The target is the ribosomal processing cysteine protease Prp from an Oscillospiraceae bacterium: MITAVFYKKGSDFSGFRVSGHAGYDDHGFDIVCASVSSAVELTADLITDSFKFKAETEVADNAVTLKIAEISEENQKTASKIIEGLKVHLDFLGKSFERTIKTKISEV

Our starting binder is a nanobody: DVQLVESGGGLVQPGGSLRLSCAASESIFKGNIMAWYRQGPGEQRELVAVIASSGRTSYADSVKGRFTISRDNAKNMVYLLMSNLRPEDTAVYYCNRLWYDPWGQGTQVTVSS

Co-folded model of the target and the binder:
């Protein structure tokens, strides 16, 4: 199972943490893992490479974390929409592949 | 046919360096986030470094500034350059696609005087 936590400050998404969980079977879950990791890479590339927003990344506990650093209020709203897009995509993926993805929001 | 082969481990003194290599099948490697993990004696396997297909890298705090992950997309290879090694870096090192379950044999790194 993949767990995705989306950090939210007020109405704006400020980051995410996506972690894998060992011990699932490979066929259907291999497709889900590839899909999730591709979406996460795209989201990070949009934030840091395309928009060049300041963000910090971290790896720990079989997880990849991205947090928006101090950026303008306008850019925070744009970054929030990008992160929201990832959440909507993962929510939809989890409906297509039941019991493979869990998403949640963590208020900061 | 799904294979991950780690190599380059060995015995090294504290402060030393090693370069680990990983050969991965195309299906594991191509277009995916690749990672190095390690497992110390009696410990759980932990994520050490990741490298995106674009070349973006991230590291665990315990290895930042000492380890460098890299990839050669043409050869389906991943590398870990380890510098300023410490006894706590002693572990079996595994490469894999991020969150993928099948594992290679790993390569033993032992840091001891």

Both chains are numbered sequentially, without an antibody numbering scheme. Every structure and outcome here comes from computation, and none from an experiment.

Let's look at the site. Its helical side carries the target's acidic D30, E41, D45 and D49, while the adjoining strands offer hydrophobic I2, V18, V59 and V64. The nanobody's CDR2 meets the region around E41. In CDR3, R97 pairs with target D30, and W99 lies between strand and helix. Each step mutates the best design so far, which we call the baseline.

## Step 1: A52F

We begin with A52F, which ranks higher. This CDR2 alanine touches only target E41, whereas phenylalanine also reaches A44, probably covering more of the helix. F52 joins the baseline.

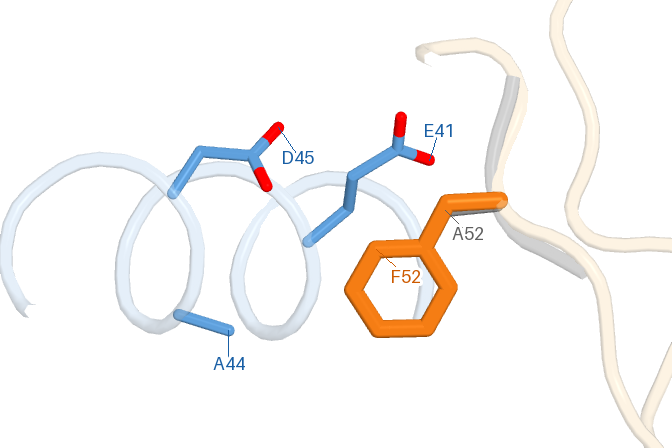
A52F, with the old side chain in gray, the new one in orange, and target E41, A44 and D45 in blue. Only one of the repeated predictions is pictured each time, with dashes for its possible hydrogen bonds; the text goes by what most predictions agree on, which may be fewer bonds.

## Step 2: Y100W

Y100W, in CDR3, is predicted to bind worse. Either ring rests against target D30, but binder F52 loses target A44, and binder S58 trades its hydrogen bond to target T57 for simple contact. In this background, the larger ring may disturb CDR2 from a distance.

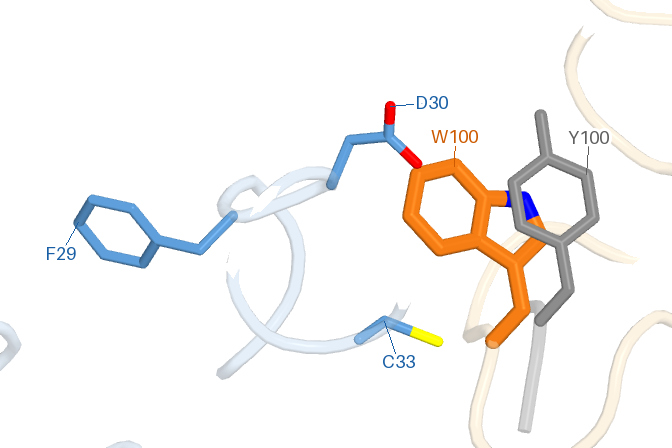
Y100W beside target F29, D30 and C33.

## Step 3: F52L+R97M+Y100Q

Together, F52L+R97M+Y100Q are inferior by the score. Leucine gives up target A44, methionine exchanges the D30 salt bridge for contact with target F29 and A34, and glutamine only grazes the surface. Any of these could contribute.

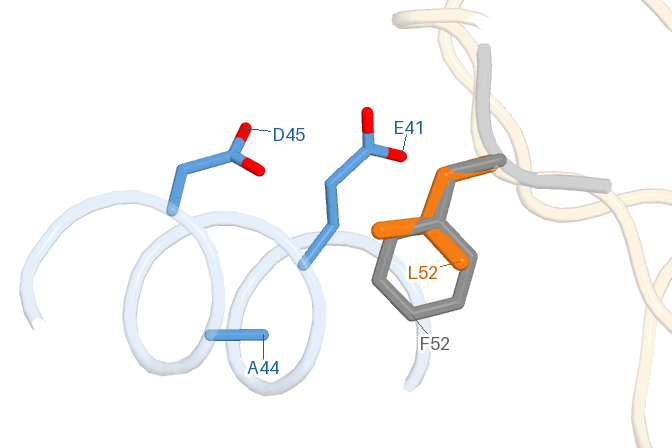
F52L with target E41, A44 and D45.

## Step 4: N32R

Moving to CDR1, N32R ranks lower. Asparagine has no steady partner here, and arginine merely brushes target A34, so the contacts don't explain the drop.

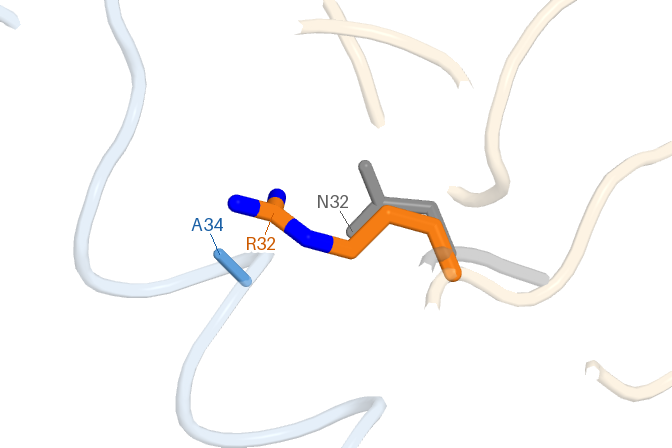
N32R near target A34.

## Step 5: I33S+R56Y+R97M

I33S+R56Y+R97M ranks far lower, and the binder can no longer be placed reliably. In the baseline, I33 lies against target S37 and E41, while R56 and R97 form salt bridges with target D45 and D30. Removing positive charges from an acidic site is a plausible cost, though we can't separate the mutations.

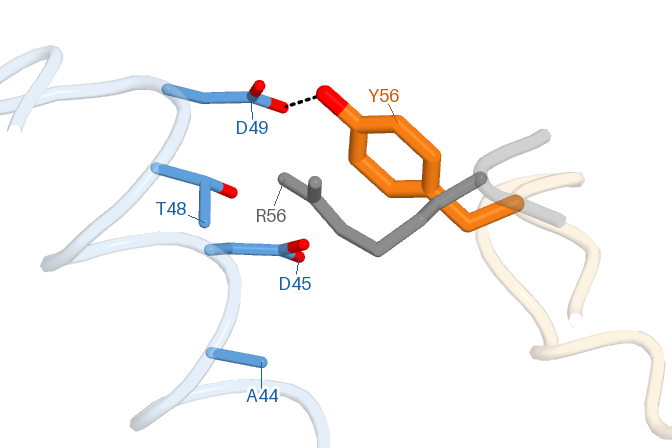
R56Y with target A44, D45, T48 and D49.

## Step 6: S54R+Y100W+D101G

S54R+Y100W+D101G is predicted to bind far better. In CDR2, arginine keeps the backbone hydrogen bond to target E41 and turns a hydrogen bond with D45 into a salt bridge. In CDR3, tryptophan meets target F29 instead of D30, and glycine removes an acid that only skimmed the target's A22 to Y24 loop. CDR1 also gains hydrogen bonds to target A34 and S37.

Better charge matching and a more flexible CDR3 may both help. Since Y100W alone ranked lower, its partners or the combination appear responsible. We carry all three forward.

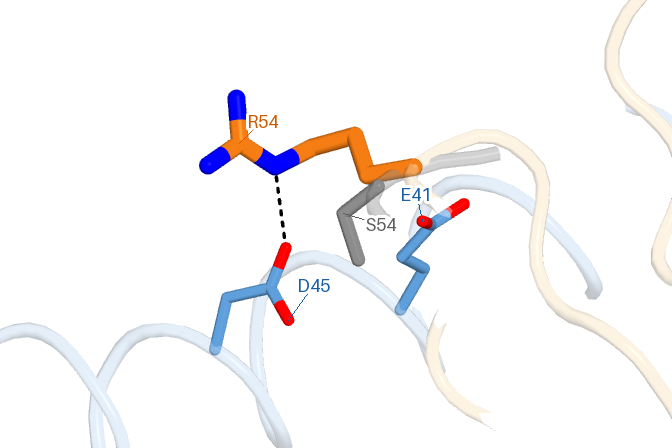
S54R beside target E41 and D45.

## Step 7: S58R

With S58R, the design is far inferior by the score. This CDR2 serine hydrogen-bonds to the backbone of target T57. Arginine instead lies across T57 and V59, and neighboring binder residues lose target V40, A44 and V64. Its bulk may unseat CDR2.

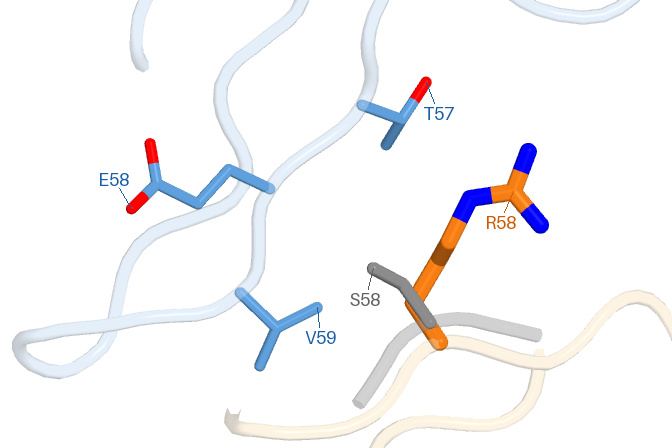
S58R along target T57, E58 and V59.

## Step 8: R97L

R97L ranks lower. Arginine touches target C33 and forms a salt bridge with D30, while leucine finds no lasting partner and the binder shifts. That suggests the charge pair helps position CDR3.

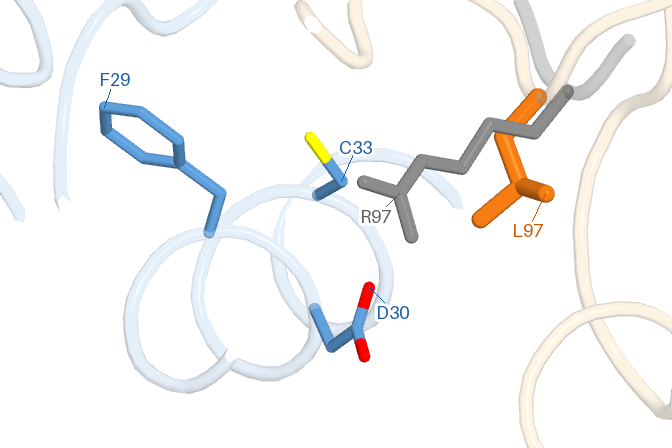
R97L with target F29, D30 and C33.

## Step 9: N32S+S53A+W99F

Next, N32S+S53A+W99F is predicted to bind worse. Position 32 loses its hydrogen bond to the backbone of target A34, and position 53 its side-chain bond to target E41. Phenylalanine keeps much of tryptophan's hydrophobic setting but cannot donate its hydrogen bond to target V18. The binder moves, and the cost may be shared among these losses.

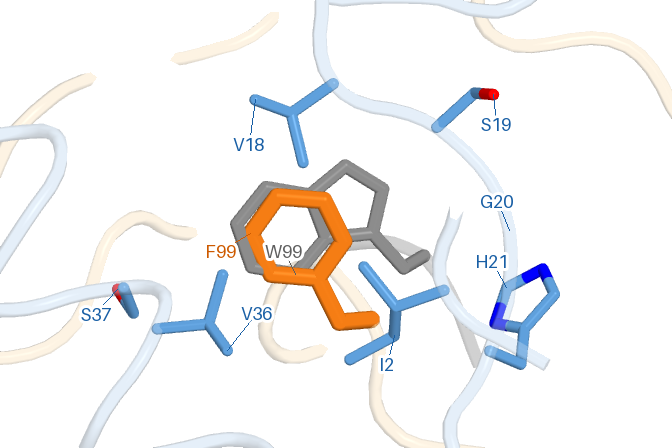
W99F among target I2, V18, S19, V36 and S37.

## Step 10: L98G

L98G ranks far lower. This CDR3 leucine sits against target V64, and with glycine no dependable binding arrangement emerges. The mutation probably both removes a hydrophobic support and loosens the loop.

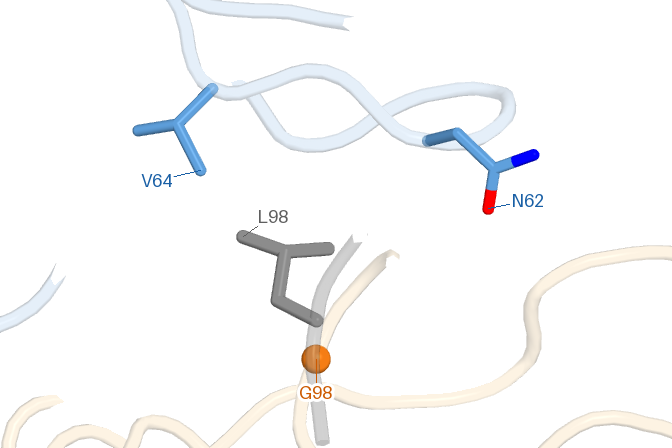
L98G near target N62 and V64.

## Step 11: F52T

F52T is far inferior by the score. The ring spans target V40 and E41, but threonine reaches only E41, and binder R56 loses its hold on target A44 and T48. A large side chain here seems to help seat CDR2 on the helix.

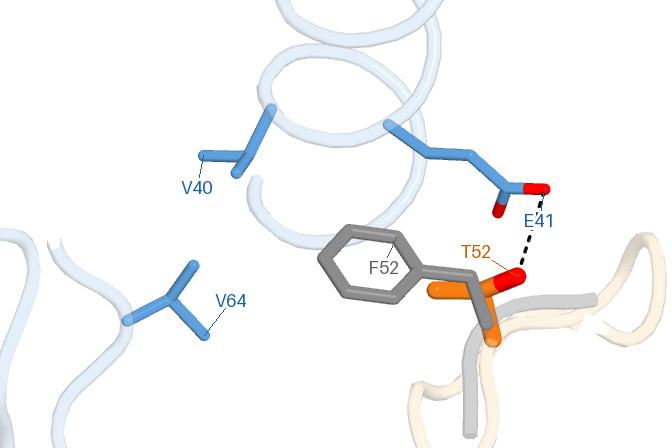
F52T with target V40, E41 and V64.

## Step 12: L98F

L98F is superior by the score. Where leucine meets only target V64, phenylalanine also covers V18, S19 and A63, apparently filling the space over the strands better. Binder W100 gains contact with target H21 and a backbone hydrogen bond with A22, although binder Y37 lets go of target N62. The baseline now includes F98.

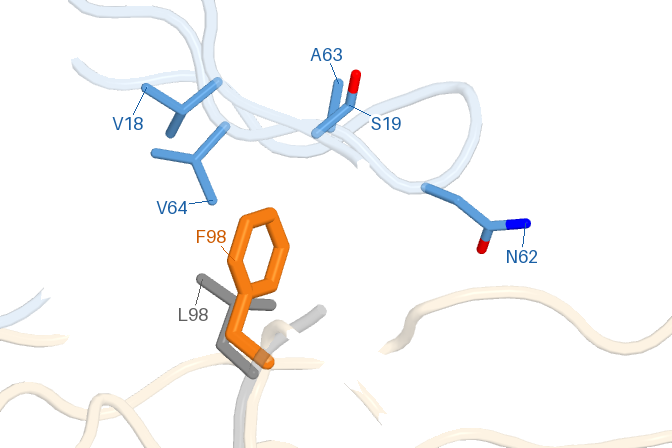
L98F among target V18, S19, N62, A63 and V64.

## Step 13: R54S+S58N+W100Y

R54S+S58N+W100Y is predicted to bind far worse. Serine forfeits the salt bridge to target D45, and asparagine contacts target V59 in place of T57. Tyrosine preserves the interactions with target H21 and A22, so suspicion falls on CDR2, though this step can't establish that.

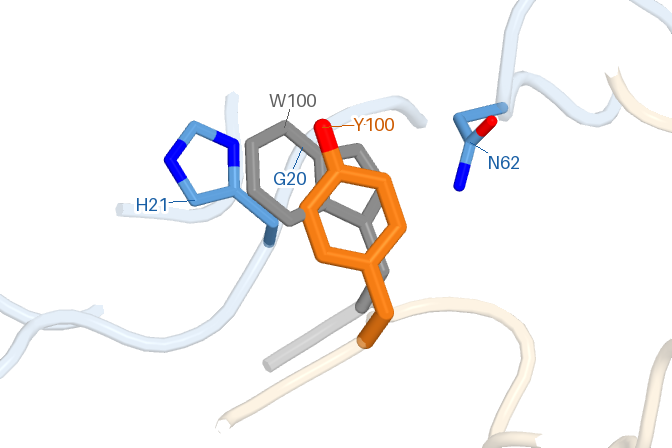
W100Y beside target G20, H21 and N62.

## Step 14: K30R+F98K+W99Y

The combination K30R+F98K+W99Y ranks far lower and leaves the binder's placement uncertain. Beforehand, K30 in CDR1 only grazes target A34, while F98 and W99 cover the patch including target I2, V18, V36 and V64. A charge and a smaller polar ring probably suit that greasy surface poorly.

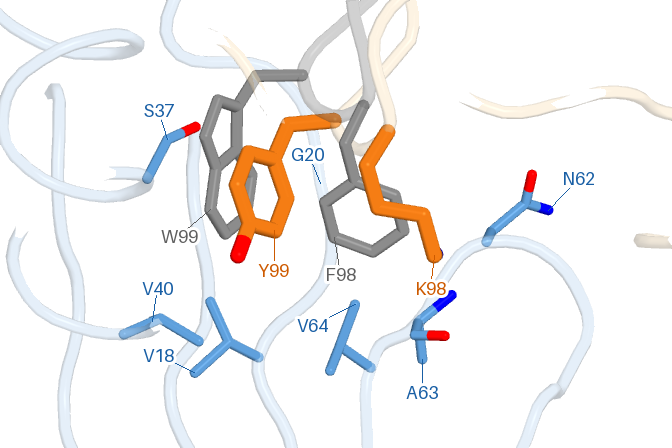
W99Y and F98K with target V18, G20, S37, V40 and V64.

## Step 15: F52L

On its own, F52L is far inferior by the score. Phenylalanine lies against target V40 and E41, whereas the leucine variant yields no trustworthy complex. Hydrophobic character alone seems insufficient, and the ring's size or flatness may matter.

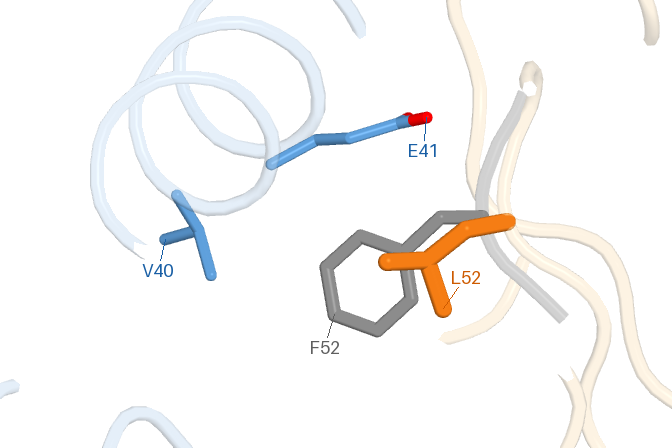
F52L next to target V40 and E41.

## Step 16: S58K

S58K ranks far lower. Lysine keeps serine's contact with target T57, bonds to its backbone and reaches V59. Yet the binder shifts, separating its L47 from target N62 and its V50 from target V64. The local gains seem to come at the expense of the wider fit.

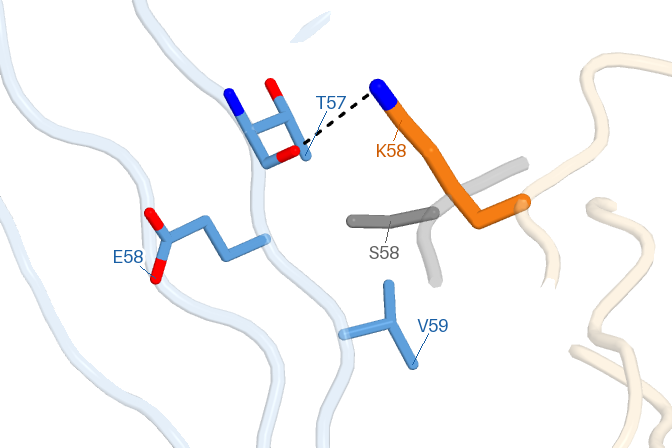
S58K along target T57, E58 and V59.

## Step 17: F52N+S58G+G101L

F52N+S58G+G101L is predicted to bind far worse, with no reliable placement. It removes the ring on target V40 and E41 and the serine against T57, and adds bulk where glycine just brushes target A22. We can't assign the loss to any one change.

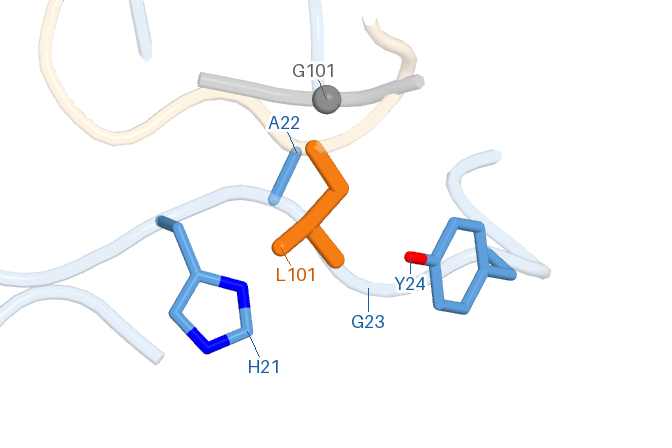
G101L, laid onto the earlier design's pose, with target H21, A22, G23 and Y24.

## Step 18: S58N

S58N alone ranks far lower. Contact moves from target T57 to V59, with no other change to explain so large a drop. Arginine and lysine also reached V59, so there may be little room for anything beyond serine. This mutation could account for much of step 13.

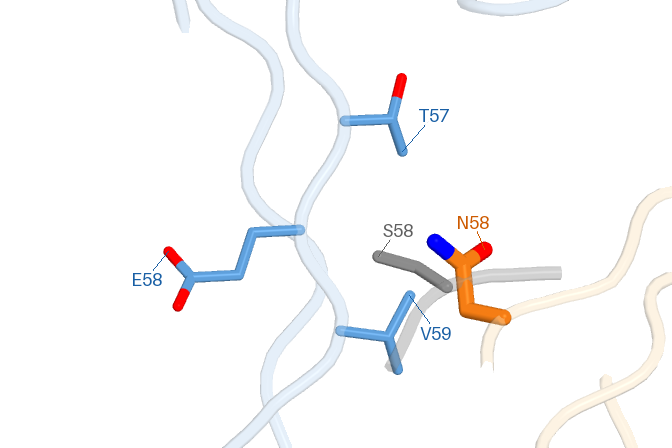
S58N beside target T57, E58 and V59.

## Step 19: W99L

W99L is inferior by the score. Leucine retains target I2, V18 and V36 and gains a backbone bond with A22, but loses G20, H21 and C33. Binder N32 also parts from target A34. Tryptophan's broad ring probably bridges strand, loop and helix more fully.

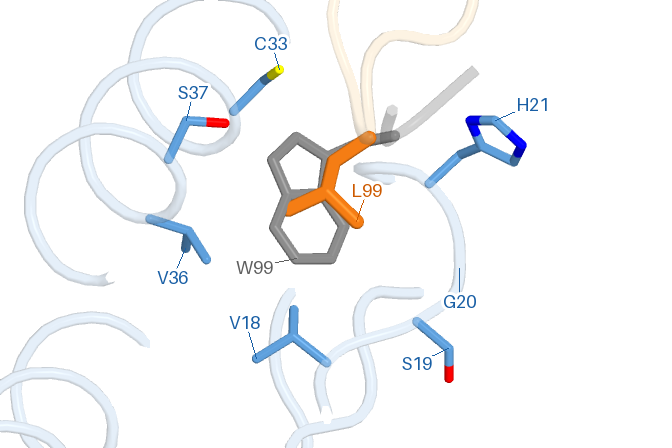
W99L among target V18, G20, H21, C33 and V36.

## What this target wants

The best design overall comes from step 12 and carries A52F+S54R+L98F+Y100W+D101G. It ranks far higher than the start, and its interface is predicted with confidence.

Here is its sequence: DVQLVESGGGLVQPGGSLRLSCAASESIFKGNIMAWYRQGPGEQRELVAVIFSRGRTSYADSVKGRFTISRDNAKNMVYLLMSNLRPEDTAVYYCNRFWWGPWGQGTQVTVSS

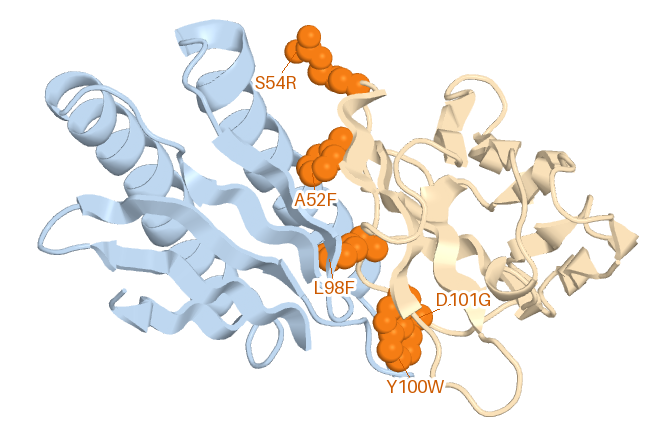
The final complex, with the target in pale blue, the binder in pale orange, and side chains that differ from the start as orange spheres.

So what do the predictions favor? First, they favor large aromatic side chains on hydrophobic surfaces: binder F52 on target V40 and the adjacent E41, binder F98 over target V18 and V64, and binder W99 against target I2, V18 and V36. Leucine ranks lower at each position.

Second, they favor positive charges that meet the target's acids: binder R54 with D45, R56 with D45 and D49, and R97 with D30. Only R97 is tested alone. Binder N32 and S53 add hydrogen bonds to the helical side, and W100 and G101 sit by the target's loop around A22, though support for keeping S53, W100 and G101 comes only from combined mutations.

Finally, the predictions favor a small serine at binder position 58, beside target T57. They argue against lengthening that side chain, shrinking the aromatic anchors, removing the salt bridges, or adding positive charge where it finds no acidic partner.